# Nanobody variants against a bacterial Trm112 family protein

The target was a small bacterial protein of the Trm112 family. Its site comprised a leucine-rich N-terminal helix, short strands and neighbouring loops.

Target sequence: MDKRLLDILCCPLTKAPLRTLSEPELAALNHTITAGEVHTHAGARVGQPIAAALITRDGHTIYRLDDDIPVMLADESIATAQLTDFPRP

Starting nanobody (VHH) sequence: EVQLVESGGGLVKPGGSLRLSCAASGFTFSIYVMAWFRQAPGKEREFVSAINWVGITLYADSVKGRFTISRDNAKNSLYLQMNSLRAEDTAVYYCARLVLVRVSGGPILEQYWGQGTLVTVSS

Folding the sequences together gives this model.
């Protein structure tokens, strides 16, 4: 049951499995956010640093957490391709 | 405030069918894993079924093939179609909102529960 329940956690765009964004990855994301260069999938600018997030295991797409609740909306996702300092897997 | 209200329970004969509904309010329904649990008299609450934000489902082995979970995000509603009911399915059924992540570790379940709806399967 536990493994199957973890498999239900997937990217709404690609169905890729998810993991927690690491502290170095989060720091790199927030550095780019502070520079004002991060936009969501829908094109909205991300104006505040993010406290926690999930990322697809392929490293391409980030979903933020609001109060420990993942915001699993494709339009709110953040592509890692826009992050020049982002650690590669 | 988060509210989950179950309905559709009742008395049904073995082999019969019921459809349970859960009306949700006070949160963004579409981004959560939603689930059904049940508790028979004198037993621990047990998992029945779950459905994620893109419609991927999970079923307990005891109900697989007989029960179907679904959701309607436009109506903030969760459903459980129960077919081929057996006496063993007699329980209070609870709608639940699940959270499967925590910041500093592996996944966790944070659950909010409705008040439940009674299903009785009896001759």
């Amino acid at each position: 049951m536990d493994k199957r329940l973890l498999d239900i956690l997937c990217c709404p765009l690609t169905k890729a499995p998810l993991r927690t964004l690491s502290e170095p990855e989060l720091a790199a994301l927030n550095h780019t956010i502070t520079a004002g260069e991060v936009h969501t999938h829908a094109g909205a600018r991300v104006g505040q640093p993010i406290a926690a997030a999930l990322i697809t295991r392929d490293g391409h797409t980030i979903y933020r957490l609001d109060d420990d609740i993942p915001v699993m909306l494709a339009d709110e996702s953040i592509a890692t391709a826009q992050l020049t300092d982002f650690p590669r897997p | 405030e988060v509210q989950l209200v179950e309905s559709g329970g009742g008395l049904v004969k073995p082999g019969g069918s019921l459809r349970l509904s859960c009306a949700a309010s006070g949160f963004t329904f579409s981004i959560y894993v939603m689930a059904w649990f049940r508790q028979a008299p004198g037993k621990e609450r047990e998992f029945v079924s779950a459905i994620n934000w893109v419609g991927i489902t999970l079923y307990a082995d005891s109900v697989k093939g007989r029960f179907t979970i679904s959701r309607d995000n436009a109506k903030n509603s969760l459903y459980l179609q129960m077919n081929s009911l057996r006496a063993e399915d007699t329980a209070v059924y609870y709608c639940a909102r699940l959270v499967l992540v925590r910041v500093s570790g592996g996944p966790i379940l944070e659950q909010y529960w409705g008040q439940g709806t009674l299903v009785t399967v009896s001759s």

The target's helix contributed Asp2, Arg4, Leu5, Leu6 and Ile8, and its strands included Leu18, Arg19, Thr20 and Leu54. Its loops supplied Leu9, Cys10, Pro12, Lys15 and much of the stretch from Leu65 to Leu73. Numbering ran sequentially along each chain, without an antibody scheme.

All structures here were predicted by computer, and all outcomes were calculated from their interfaces rather than measured. Each mutant carried one or more swaps in the binder and was compared with the parent, the best design up to that point.

## The binder's CDR loops

Tyr32Gly/Val54Leu/Gly105Arg, with one swap in each CDR, was predicted to bind worse than the starting design. Neither binder could be placed reliably on the target, so contacts offered no explanation. The swaps removed an aromatic ring from CDR1, enlarged a nonpolar side chain in CDR2 and replaced a flexible CDR3 glycine with a charged residue.

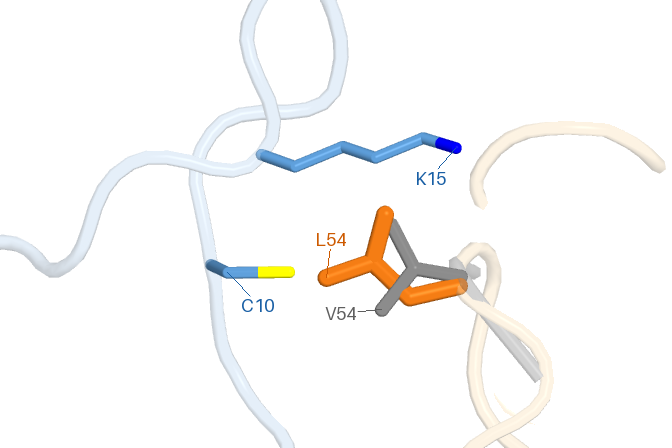
Val54Leu near target Cys10 and Lys15, with the binders superimposed, the old side chain gray, the new one orange and target residues blue. These views use one predicted model apiece and draw its polar contacts as dashes; only those that persist from model to model count as bonds in the text.

With Ala50Val/Asn52Met/Leu100Val, predicted affinity decreased. CDR2 gained bulk and lost a polar amide, while a CDR3 side chain became shorter. The binding mode remained uncertain, and the loss could not be assigned to any one swap.

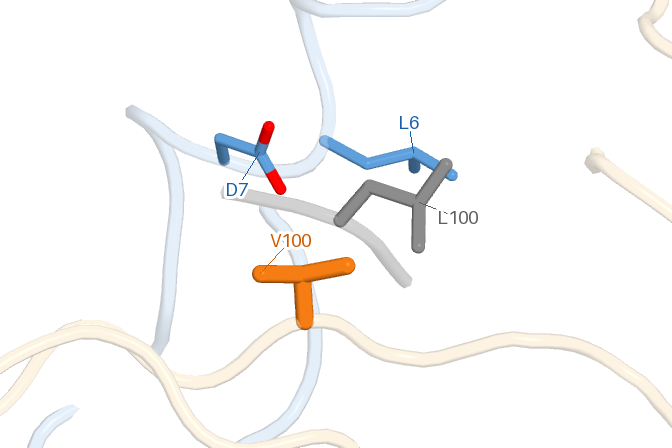
Leu100Val in superimposed binders, with target Leu6 and Asp7.

Tyr32Lys in CDR1 made binding less likely, by the model. A flexible, positively charged side chain replaced the ring. Both mutants lacking Tyr32 had fared worse, which suggested that the tyrosine was useful, although no dependable structure showed why.

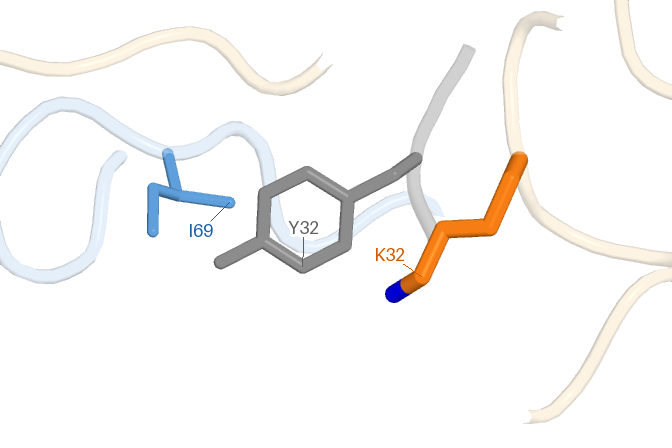
Tyr32Lys, shown with target Ile69.

Leu109Ile in CDR3 left predicted affinity about the same. The swap moved a branch in the side chain while preserving its size and nonpolar character. The binder still had no well-defined position on the target, and the starting design remained the parent.

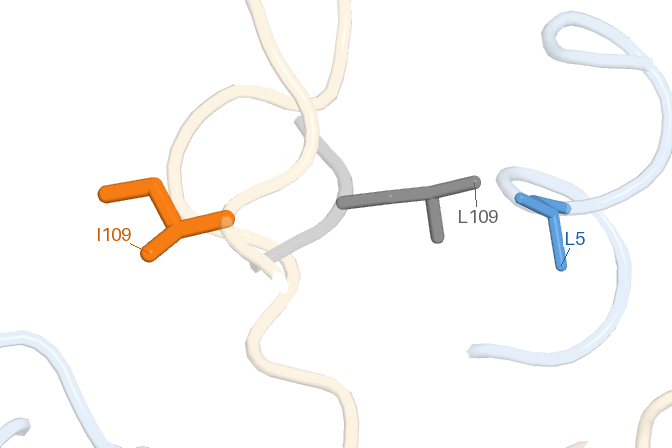
Leu109Ile, shown with target Leu5.

For Val99Thr/Arg102Pro/Leu109Ile, all in CDR3, predicted affinity increased greatly. A credible complex now appeared, in which binder Thr99 rested against target Ile69 and Pro102 lay among target Leu9, Arg19 and Leu54. Binder Ile109 only grazed target Asp68.

Proline may have restrained the loop and suited the leucines, whereas arginine would have brought a long, positive side chain near target Arg19. However, Arg102Pro was not tried alone, and the previous mutant showed only that Leu109Ile was insufficient by itself. All three swaps were carried forward in the new parent.

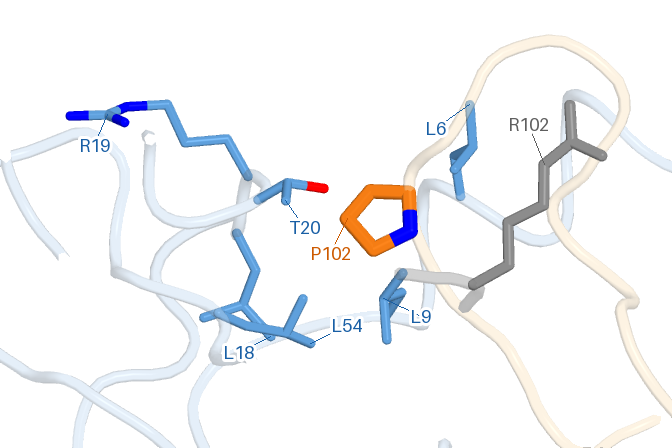
Arg102Pro in superimposed binders, with target Leu9, Leu18, Arg19, Thr20 and Leu54.

## Around target Ile8 and Leu9

Asn52Glu/Ile56Val/Pro107Gly was predicted to bind far worse than this parent. In the parent's CDR2, Asn52 lay against target Ile8 and hydrogen-bonded to its backbone, while Ile56 met target Ile8 and Lys15. In CDR3, Pro107 contacted Asp2, Leu5 and Leu6 of the target helix.

The mutant had no reliable placement. Glutamate lacks asparagine's side-chain hydrogen-bond donor, valine has less reach than isoleucine, and glycine loosens a backbone that proline constrains. Any of these could have contributed.

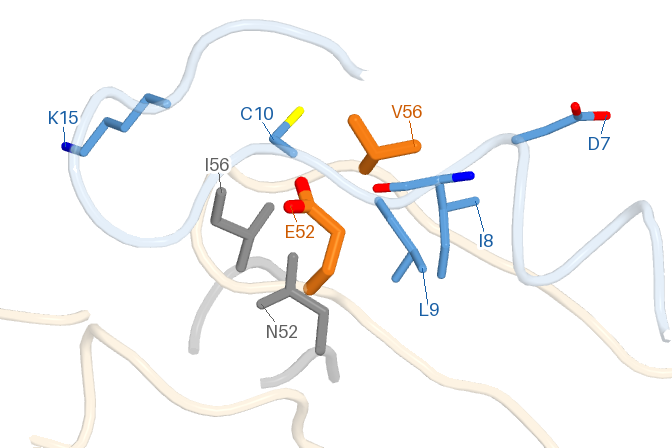
Asn52Glu and Ile56Val, with target Asp7, Ile8, Leu9, Cys10 and Lys15.

Pro102Met caused a large decrease in predicted affinity. The compact CDR3 ring that had met target Leu9, Arg19 and Leu54 became a long, flexible chain, and the model no longer settled on a complex. Since methionine is also nonpolar, proline's shape or backbone restraint probably mattered more than hydrophobicity alone. That reading also fitted the poorer predictions for designs with Arg102.

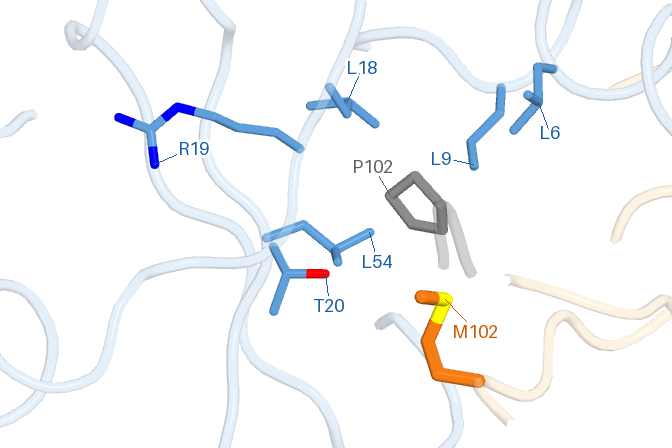
Pro102Met overlaid on the parent complex, with target Leu9, Leu18, Arg19, Thr20 and Leu54.

The mutant Asn52Thr/Leu58Lys/Ile109Tyr was much less likely to bind, by the model. In the parent, Asn52 bonded to the backbone of target Ile8, CDR2 Leu58 leaned on target Arg4 and Leu5, and Ile109 made only a glancing contact. The mutant's contacts could not be trusted. Threonine may have been too short for the hydrogen bond, lysine may have been repelled by target Arg4, or tyrosine may have crowded CDR3.

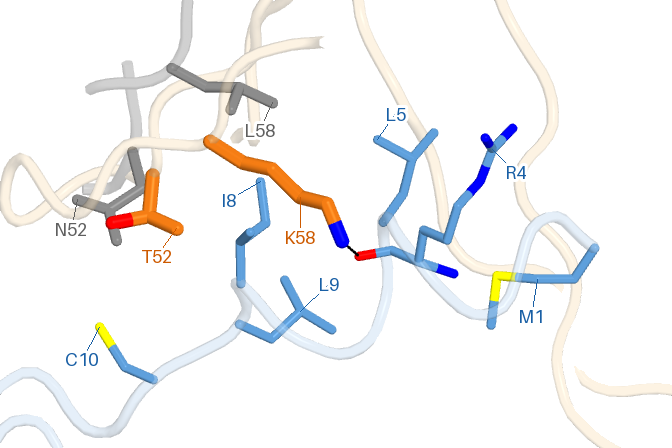
Leu58Lys and Asn52Thr, with target Arg4, Leu5, Ile8, Leu9 and Cys10.

After Ile31Arg/Thr57Met/Leu100Gln, predicted affinity fell sharply. The parent's CDR1 Ile31 had touched target Leu73, its CDR2 Thr57 had brushed target Ile8, and its CDR3 Leu100 had sat against target Leu5 and Leu9. No convincing arrangement emerged for the mutant. Putting charged or polar groups opposite leucines was a plausible cause, though the swaps were not separated.

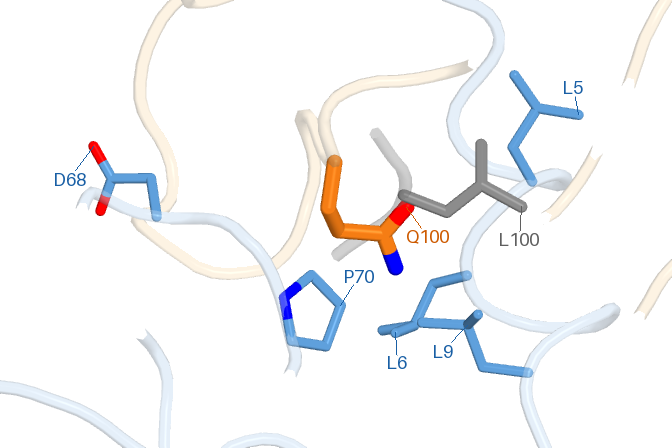
Leu100Gln, with target Leu5, Leu6, Leu9, Asp68 and Pro70.

Ile31Trp/Thr99Tyr/Leu100Tyr was also predicted to bind far worse. Large aromatic rings replaced side chains that had met target Leu73, Ile69, and Leu5 with Leu9, respectively, and the binding mode became uncertain. These nonpolar patches may have lacked room for so much added bulk at once. The parent was retained.

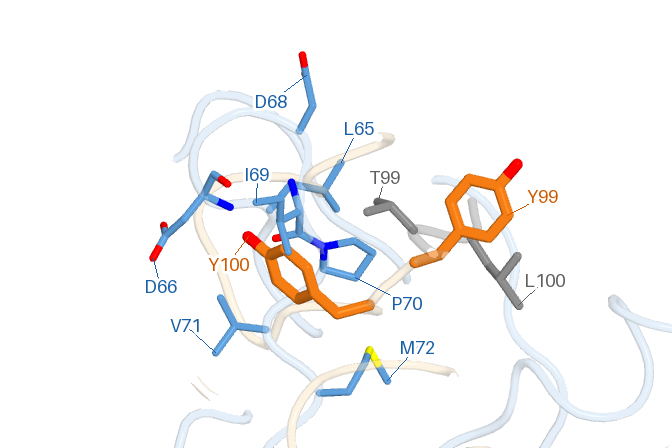
Thr99Tyr and Leu100Tyr overlaid on the parent complex, with target Leu65, Asp68, Ile69, Pro70 and Met72.

## The target's Cys10 loop and Arg19 strand

With Trp53Tyr in CDR2, predicted affinity increased. Tryptophan had lain against target Leu9, Pro12 and Met72 and hydrogen-bonded to the backbone of target Cys10. Tyrosine kept all these interactions and also fitted against Cys10 itself.

Elsewhere, binder Ile31 gained target Ile69, Val33 moved from target Ile8 to Leu9, and framework Phe47 reached target Leu5. Binder Ile56 lost target Ile8, and Val101 lost target Pro70. CDR3 also sat differently, with Pro102 on target Thr20 and Leu65, Pro107 on target Arg19 and Leu54, and Ile109 among target Leu5, Leu6 and Leu9. The smaller ring may have let the whole binder settle more favorably. This mutant became the parent.

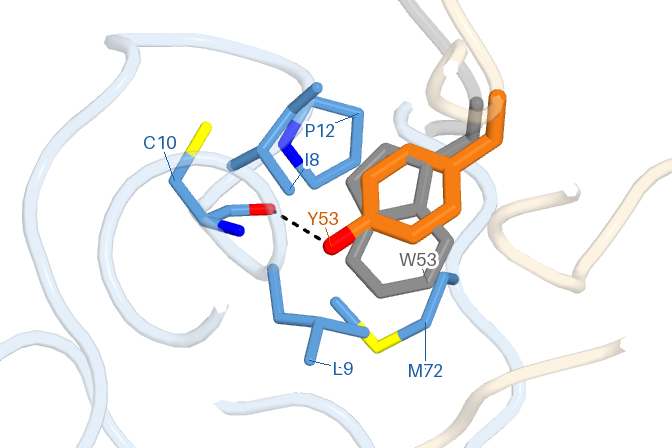
Trp53Tyr, with target Ile8, Leu9, Cys10, Pro12 and Met72.

Pro107Glu in CDR3 made binding far less likely, by the model. Proline had rested on target Arg19 and Leu54, whereas glutamate only skimmed target Leu6, with no salt bridge to Arg19. The binder shifted, so that Leu100 lost target Leu18, Ile31 lost target Ile69, and Val33 slipped from target Leu9 back to Ile8. New contacts from binder Pro102 to target Leu9 and Leu18 did not compensate. A rigid, nonpolar ring seemed more useful here than an opposite charge.

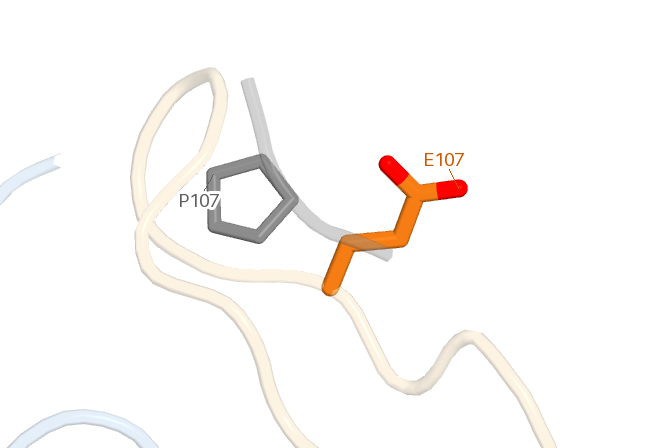
Pro107Glu in superimposed binders, with no target residues drawn.

## CDR2 along the target helix

Ala50Tyr lowered predicted affinity greatly. The parent's alanine methyl only just reached target Ile8, and with tyrosine in its place the model found no dependable complex. The light contact apparently did not mean that there was space for a ring.

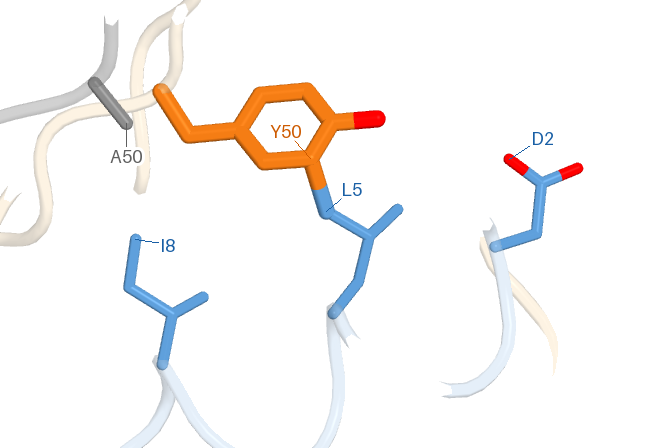
Ala50Tyr, with target Asp2, Leu5 and Ile8.

Asn52Ile/Tyr59Trp/Val103Thr was predicted to bind much worse. All three positions had made hydrogen bonds in the parent: Asn52 to the backbone of target Ile8, and Tyr59 and CDR3 Val103 through their own backbones to target Arg4 and Thr20, respectively.

The mutant could not be positioned with confidence. Backbone bonds can in principle survive a swap, but isoleucine cannot replace a bond made by an amide side chain. This made Asn52Ile a reasonable suspect, although position 52 was only ever changed alongside others.

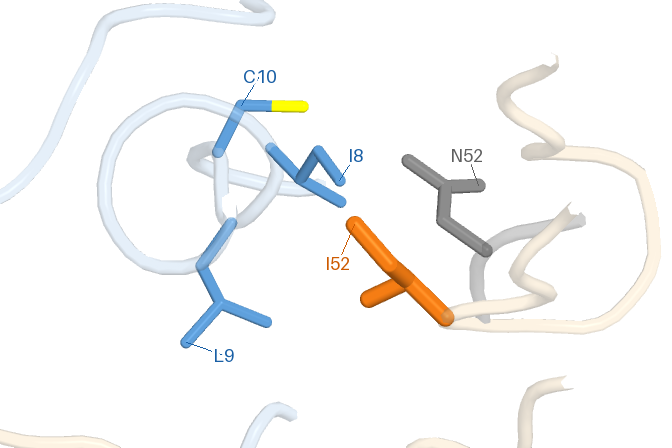
Asn52Ile, with target Ile8, Leu9 and Cys10.

For Ala50Val on its own, predicted affinity decreased steeply. Valine pressed against target Leu5 and Ile8, where alanine had hardly met Ile8, but the binder moved. Its Val33, Leu58 and Leu100 all gained contact with target Ile8, while Ile31 lost target Ile69, Val33 lost target Leu9 and Phe47 lost target Leu5. Together with Ala50Tyr, this suggested that position 50 needed to stay small for the surrounding interface to seat well.

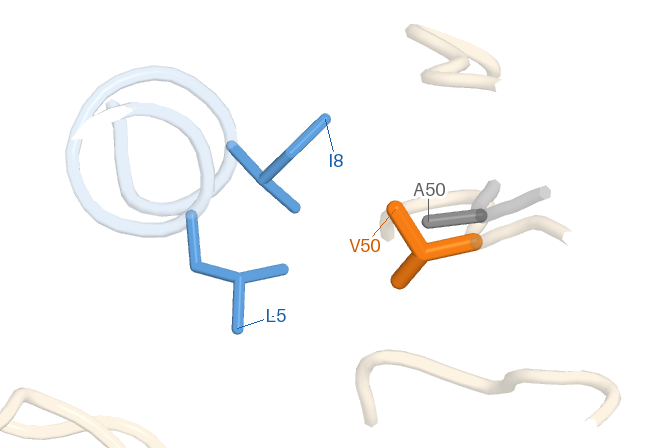
Ala50Val, with target Leu5 and Ile8.

The Leu58Tyr mutant was much less likely to bind, by the model. Leucine had lain against target Arg4, whereas tyrosine contacted target Ile8 instead. Binder Val33 also gained target Ile8, but Ile31 lost target Ile69, and the Val103 backbone lost its hydrogen bond to target Thr20. As at position 50, extra bulk beside the helix appeared to cost interactions in other loops.

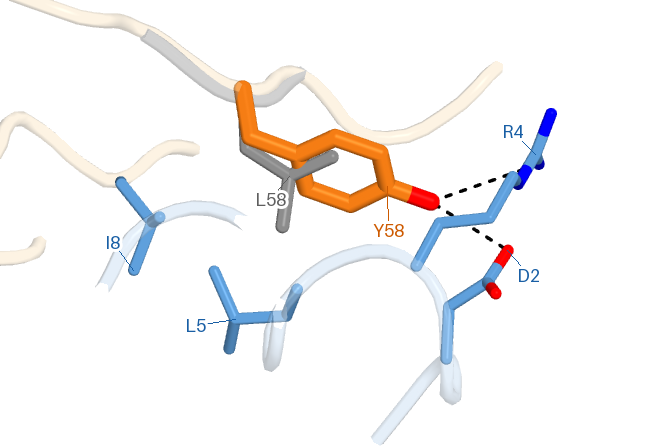
Leu58Tyr in superimposed binders, with target Asp2, Arg4, Leu5 and Ile8.

## The whole interface

The best design was Trp53Tyr/Val99Thr/Arg102Pro/Leu109Ile. It was predicted to bind far better than the start, and its interface was modelled with confidence.

Final sequence: EVQLVESGGGLVKPGGSLRLSCAASGFTFSIYVMAWFRQAPGKEREFVSAINYVGITLYADSVKGRFTISRDNAKNSLYLQMNSLRAEDTAVYYCARLTLVPVSGGPIIEQYWGQGTLVTVSS

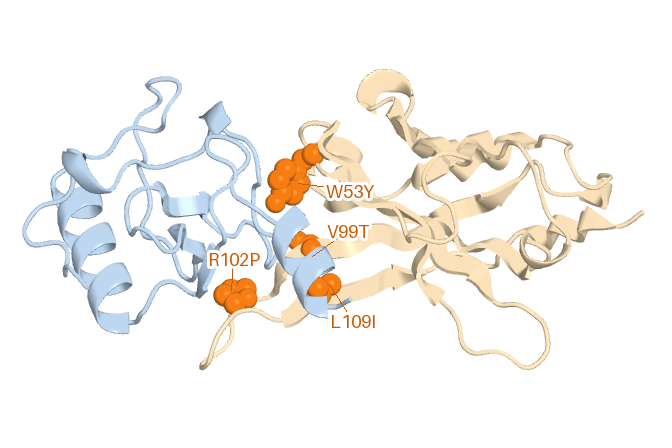
The final complex, with the target pale blue, the binder pale orange and the side chains changed by Trp53Tyr/Val99Thr/Arg102Pro/Leu109Ile as orange spheres.

The predictions favored a mostly nonpolar binding face, secured by hydrogen bonds involving backbone groups. Single swaps gave the clearest support to prolines at CDR3 positions 102 and 107 by the target's strands, tyrosine over tryptophan at 53 by its Cys10 loop, a small alanine at 50 by its Ile8, and leucine at 58 against its Arg4.

Contacts and combined swaps gave less direct support to binder Asn52 as a partner for the target Ile8 backbone. The same held for aliphatic side chains at binder positions 31, 100 and 109, with Ile31 on target Ile69 and Leu73, Leu100 on target Leu9, Leu18 and Leu54, and Ile109 on the target's N-terminal leucines. Binder Tyr32 and Phe47 added aromatic contacts, and the backbones of Tyr59 and Val103 added hydrogen bonds. Framework Lys64 lay near the like-charged target Arg4, a possible liability that went untested.

The predictions argued against replacing either CDR3 proline, against adding bulk at 50 or 58 and, less certainly, against placing charged, polar or oversized groups opposite the target's leucines. They favored side chains compact enough to let all three CDRs meet the target together, even over larger ones that made more contact locally.